Changes to a minibinder against an ArsR family regulator

The target was an ArsR family transcriptional regulator from Candidatus Micrarchaeota.

Target sequence: MGRQANNQGEHKWRHLRVLVKPQNQAIIHLLSDGKPRMPVEICRELKEFPKATLYIAMRELVMKKILIPKIIVEKGKKRKTLTDILGYTLDPDVSELIKLLNEADKLAENISMR

Starting binder sequence: MSNEEKAEKLKEASEKLLKKMDKNDKFDDELAEGIHNGVTKYKLMVSSNIDFDLDAIYKDTVDLIQEGFELLDDMESFDIKDFQ

All structures and effects on binding described here were computed, and none was measured.

The first design made the changes K19V and D22Y in binder helix 1. K19 had rested against target I56, while D22 had touched target A52 and hydrogen-bonded to the backbone of K51 and A52. The design ranked worse than the starting binder, which remained the current lead. V19 only grazed target A52, and Y22 lay against P50 without the hydrogen bonds. Losing those bonds was a likely cost, though the two changes were not separated.

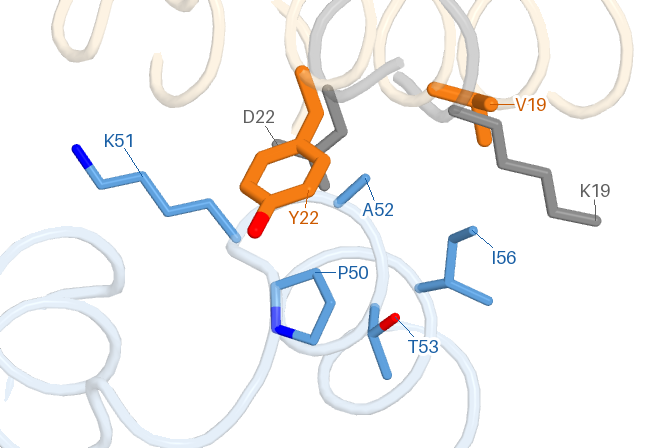
Binder changes D22Y and K19V, with old side chains gray, new ones orange and target P50, K51, A52, T53 and I56 blue. Only one of the repeated predictions is pictured each time, with dashes for its possible hydrogen bonds; a bond that most other predictions lack is treated as absent in the text.

D29S in helix 2 was paired with L54K in helix 3. Binder D29 had formed a salt bridge with target K51, and L54 had no lasting target contact. Predicted binding was weaker. S29 only brushed target K51 and Y55, and K54 stayed off the target. The lost charge pairing may have outweighed new hydrogen bonds from binder E33 to target Y55 and the V40 backbone.

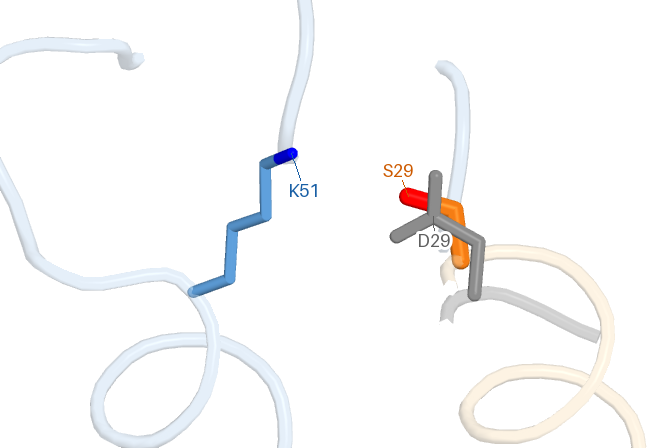
Binder change D29S beside target K51.

L18F replaced a helix 1 leucine that sat against target A52 and Y55. This design was a better predicted binder and became the current lead. F18 touched the same residues, and its larger aromatic ring probably covered that nonpolar patch more fully. Elsewhere, binder E33 gained a hydrogen bond to the target V40 backbone, and binder E15 lost its salt bridge with target R59.

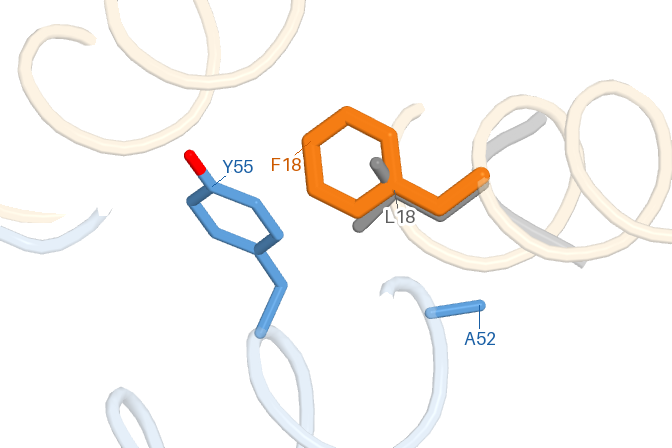
Binder change L18F with target A52 and Y55.

L64F and E67R altered two helix 3 residues that had no stable contact with the target. The design ranked about level with the current lead and was not kept. F64 reached target L82, while R67 found no partner, so the added hydrophobic contact brought no evident benefit in this pairing.

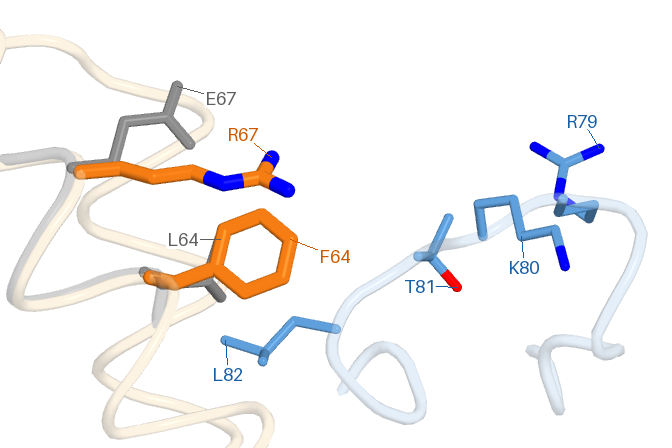
Binder changes L64F and E67R with target R79, K80, T81 and L82.

E67L changed the same noncontacting glutamate on its own. The result was predicted to bind more weakly. L67 did not engage the target either, and binder E15 regained its salt bridge with target R59. The contacts did not explain the decline.

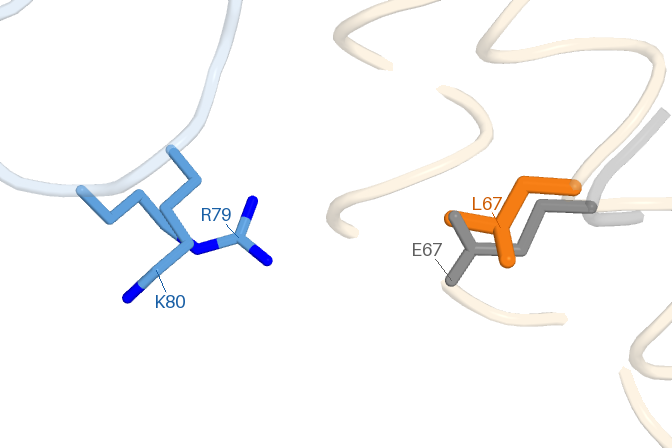
Binder change E67L with target R79 and K80.

S47E put an acid in helix 2, where the serine had made no consistent target contact. The ranking hardly moved, and the current lead stood. E47 skimmed target M63 and K65, perhaps too loosely for a useful charge pair with the lysine. Binder D53 gained a salt bridge with target K80, and binder D60 met target T81.

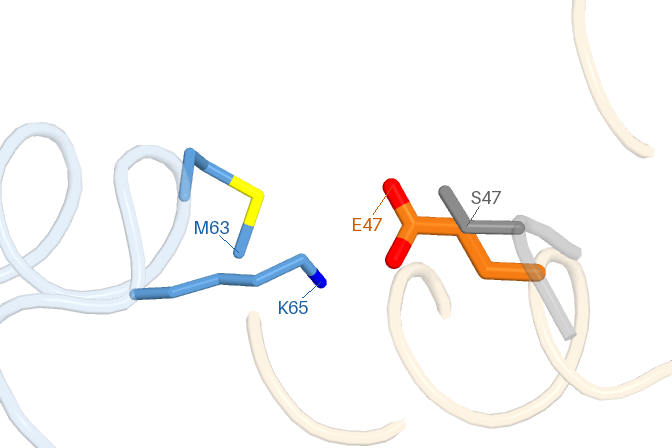
Binder change S47E with target M63 and K65.

A32F enlarged a helix 2 alanine that lay against target Y55. This was a far poorer predicted binder. F32 still touched Y55, and binder V39 gained contact with target R59, but binder E33 lost its hydrogen bond to the target V40 backbone. The space beside Y55 probably suited a methyl group and could not take a ring without disturbing its neighbours.

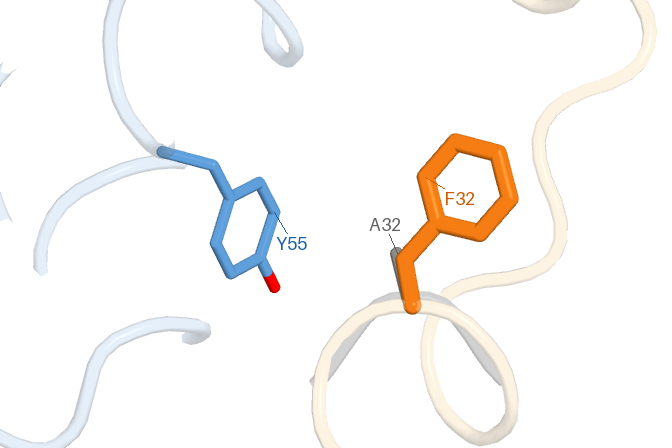
Binder change A32F beside target Y55.

N37G removed a helix 2 side chain that had touched target L86. Predicted binding was about the same, and the change was dropped. G37 barely reached target T83 and I85. Binder T40 moved from target L86 to V62 and I85, binder K41 traded its salt bridge with target D84 for a hydrogen bond to the I72 backbone, and binder E33 lost its bond to target V40. These gains and losses may have cancelled.

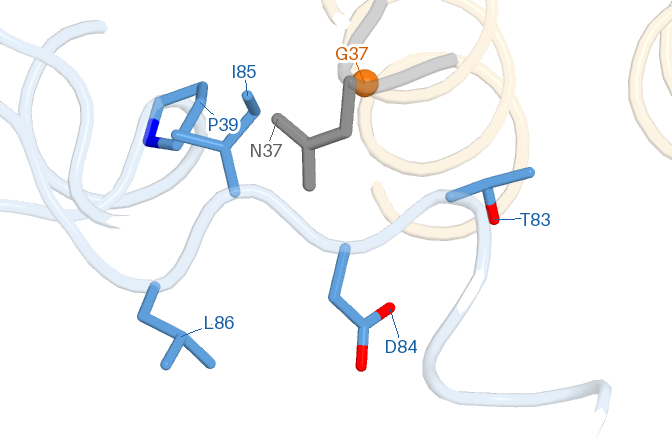
Binder change N37G with target P39, T83, D84, I85 and L86.

The next design combined F27Y in a binder loop with K41D in helix 2. F27 had rested on target K51, A52 and Y55, and K41 had paired with target D84. It ranked worse. Y27 kept only target K51, and D41 touched T83. Binder T40 lost target L86, although binder D29 gained a salt bridge with target R44. Either the added hydroxyl or an acid placed near target D84 could have been responsible.

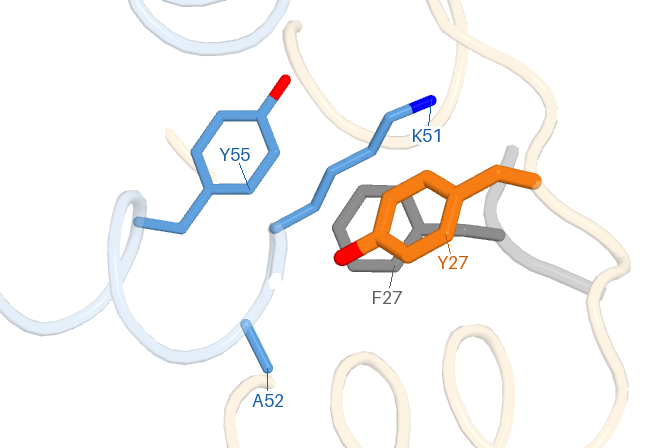
Binder change F27Y with target K51, A52 and Y55.

E33M replaced a helix 2 glutamate that lay on target P39 and V40 and hydrogen-bonded to the V40 backbone. The design was a comparable predicted binder and was not adopted. M33 kept the packing without the hydrogen bond, suggesting that covering this nonpolar surface mattered more than carrying a charge.

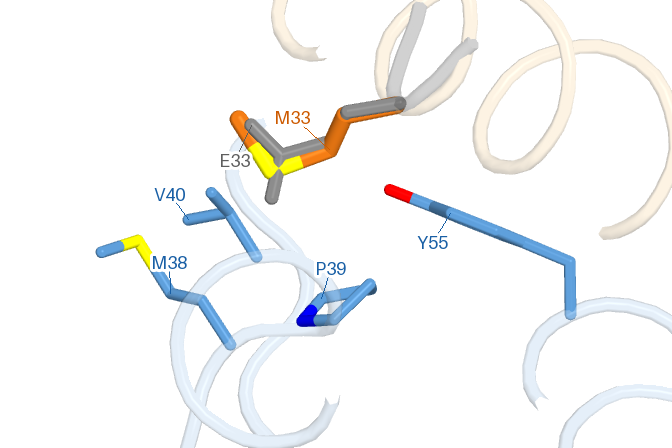
Binder change E33M with target M38, P39, V40 and Y55.

D79N neutralized a binder loop residue with no persistent target contact. The ranking was essentially unchanged, so the current lead stayed. N79 also sat clear of the target, where its charge probably mattered little.

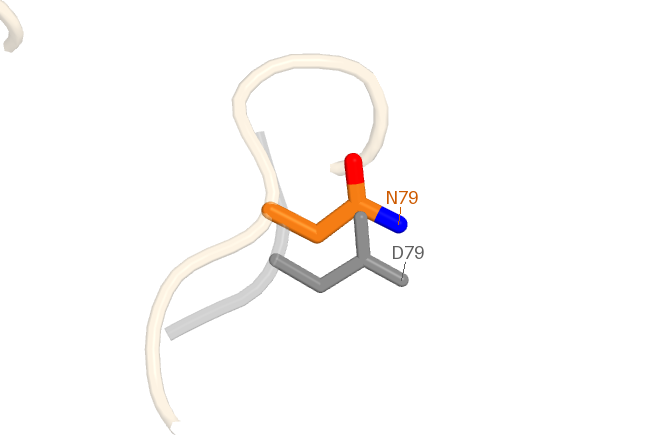
Binder change D79N, with no target residue near enough to draw.

F18D and H36S were made together. Binder F18 had covered target A52 and Y55, while H36, in helix 2, had nestled among target P39, Y55, M58 and R59 and hydrogen-bonded to Y88. The design ranked far worse. It could not be placed reliably on the target, so no new contacts could be read. Swapping both rings for small polar groups probably stripped the packing around target Y55, but the share of each change was unknown.

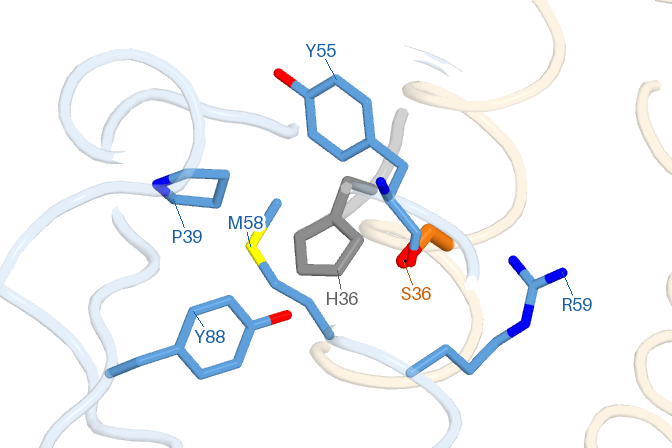
Binder change H36S with target P39, Y55, M58, R59 and Y88.

D29S returned, this time with K43V in helix 2. Binder D29 had formed the salt bridge with target K51, and binder K43 had leaned on target M63. The pair was predicted to bind more weakly. V43 still touched M63, whereas S29 only grazed target V40, K51 and Y55. Binder L44 lost target M63, and binder E15 regained its bridge to target R59. Both designs carrying D29S had declined, pointing to the K51 salt bridge, although neither isolated it.

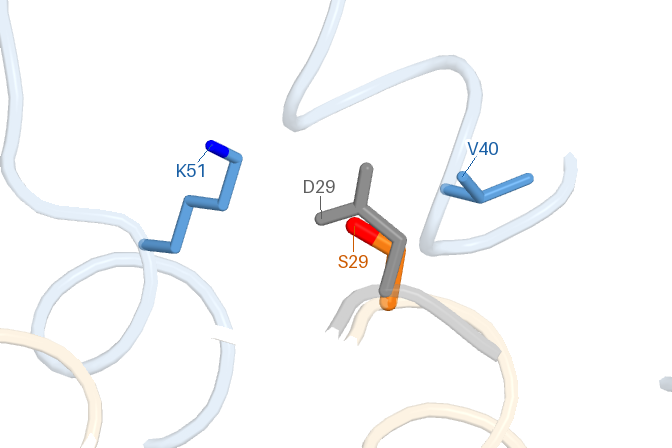
Binder change D29S with target V40 and K51.

H36F and K41M made helix 2 more hydrophobic. H36 had contacted target P39, Y55, M58 and R59 and hydrogen-bonded to Y88, and K41 had bridged to target D84. Predicted to bind more tightly, this design became the current lead, with L18F retained. F36 packed against all of the histidine's partners, including Y88, and its backbone hydrogen-bonded to R59. M41 lay on target I71 and I85. Binder K11 gained target M63, and binder E33 gained target M38 and a backbone hydrogen bond to Y55, while binder N37 and T40 left target L86 and binder K43 left target M63. Nonpolar side chains plausibly suited these largely hydrophobic surfaces, but neither change could be credited alone.

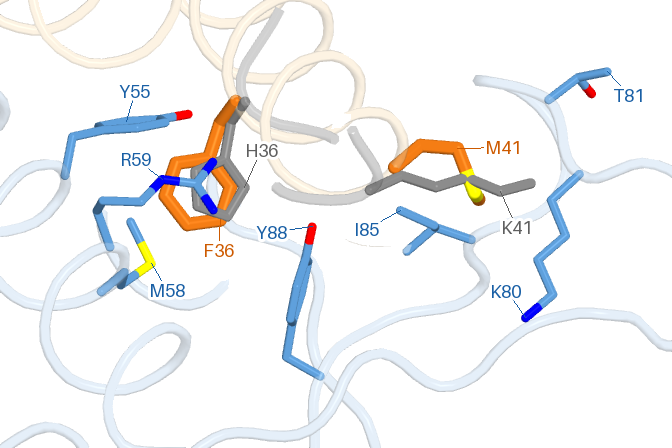
Binder changes H36F and K41M with target Y55, M58, R59, K80, T81, I85 and Y88.

K11E in helix 1 accompanied the reversal M41K. Binder K11 had touched target R59 and M63, and M41 had touched target I71 and I85. The design ranked about the same and was set aside. E11 kept R59, while K41 lay along target T83, D84 and I85 and hydrogen-bonded to the T83 backbone. Binder D53 lost its packing against target R79. This hinted that F36 mattered more than M41 in the earlier gain, though K11E clouded the comparison.

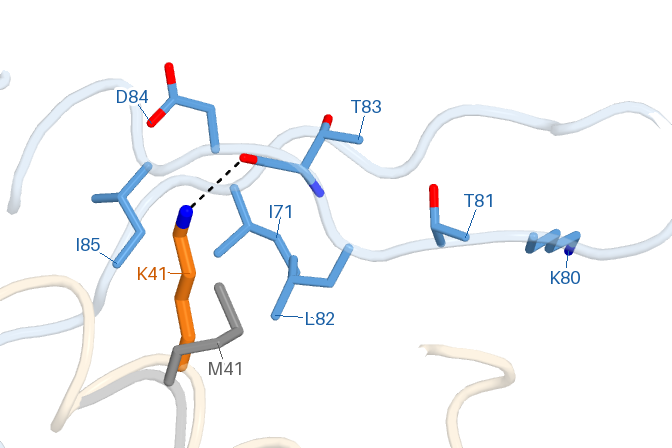
Binder change M41K with target I71 and K80 through I85.

F27L was combined with D60S in helix 3. Binder F27 had rested on target K51 and Y55, whereas D60 had only brushed target L82. A poorer predicted binder resulted. L27 had no lasting target contact, and S60 scarcely reached target T81. Binder M21 moved onto K51 and Y55, but binder F18 and D53 lost packing against target A52 and R79, respectively. The missing ring seemed the likelier cause, since D60 had touched so little.

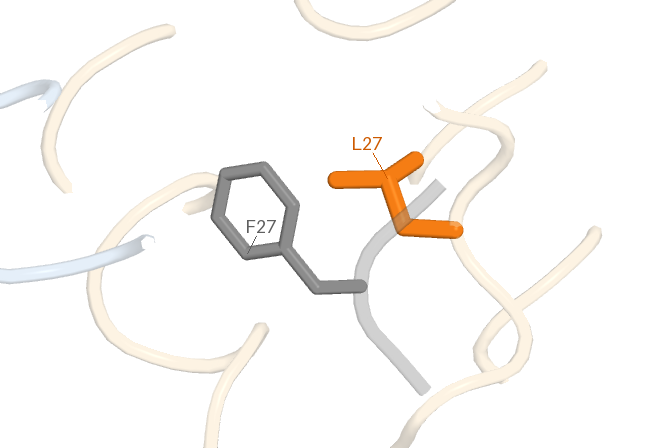
Binder change F27L, with the old binder laid onto the new pose and no target residue near enough to draw.

D22E came with M45A in helix 2. Binder D22 had touched target K51 and A52 and hydrogen-bonded to their backbone, and M45 had contacted target K80. Predicted binding was little changed, and the current lead stayed. E22 kept the hydrogen bonds and lay against target P50 and A52, suggesting that either acid could serve. A45 fell out of contact, binder M41 lost target I71, and binder F27 gained target A52.

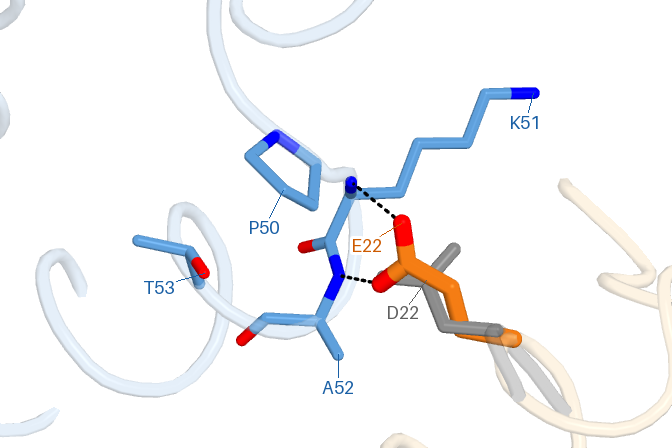
Binder change D22E with target P50, K51, A52 and T53.

The best design overall carried L18F, H36F and K41M. It ranked far better than the starting binder, and its interface was predicted with confidence.

Final binder sequence: MSNEEKAEKLKEASEKLFKKMDKNDKFDDELAEGIFNGVTMYKLMVSSNIDFDLDAIYKDTVDLIQEGFELLDDMESFDIKDFQ

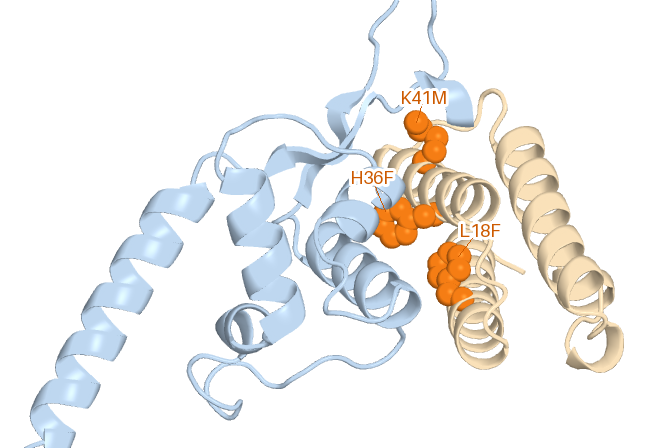
The final complex, with the target pale blue, the binder pale orange and the changed side chains F18, F36 and M41 as orange spheres.

The predictions favored a binder that surrounded target Y55 with phenylalanines at positions 18, 27 and 36 and kept a small alanine at 32. They also favored an acid at binder position 22 to hydrogen-bond to the target K51 and A52 backbone, and aspartate at 29 to pair with K51. Of these preferences, only those at 18 and 32 rested on single changes. Binder position 33 accepted glutamate or methionine, and 41 appeared to accept methionine or lysine, while extra contacts from 47 and 64 brought no evident gain. The changes to avoid were bulk at 32, leucine at 67 and, judging from paired changes, small polar residues at 18 and 36, tyrosine or leucine at 27, an acid at 41, and loss of the acid at 22 or 29.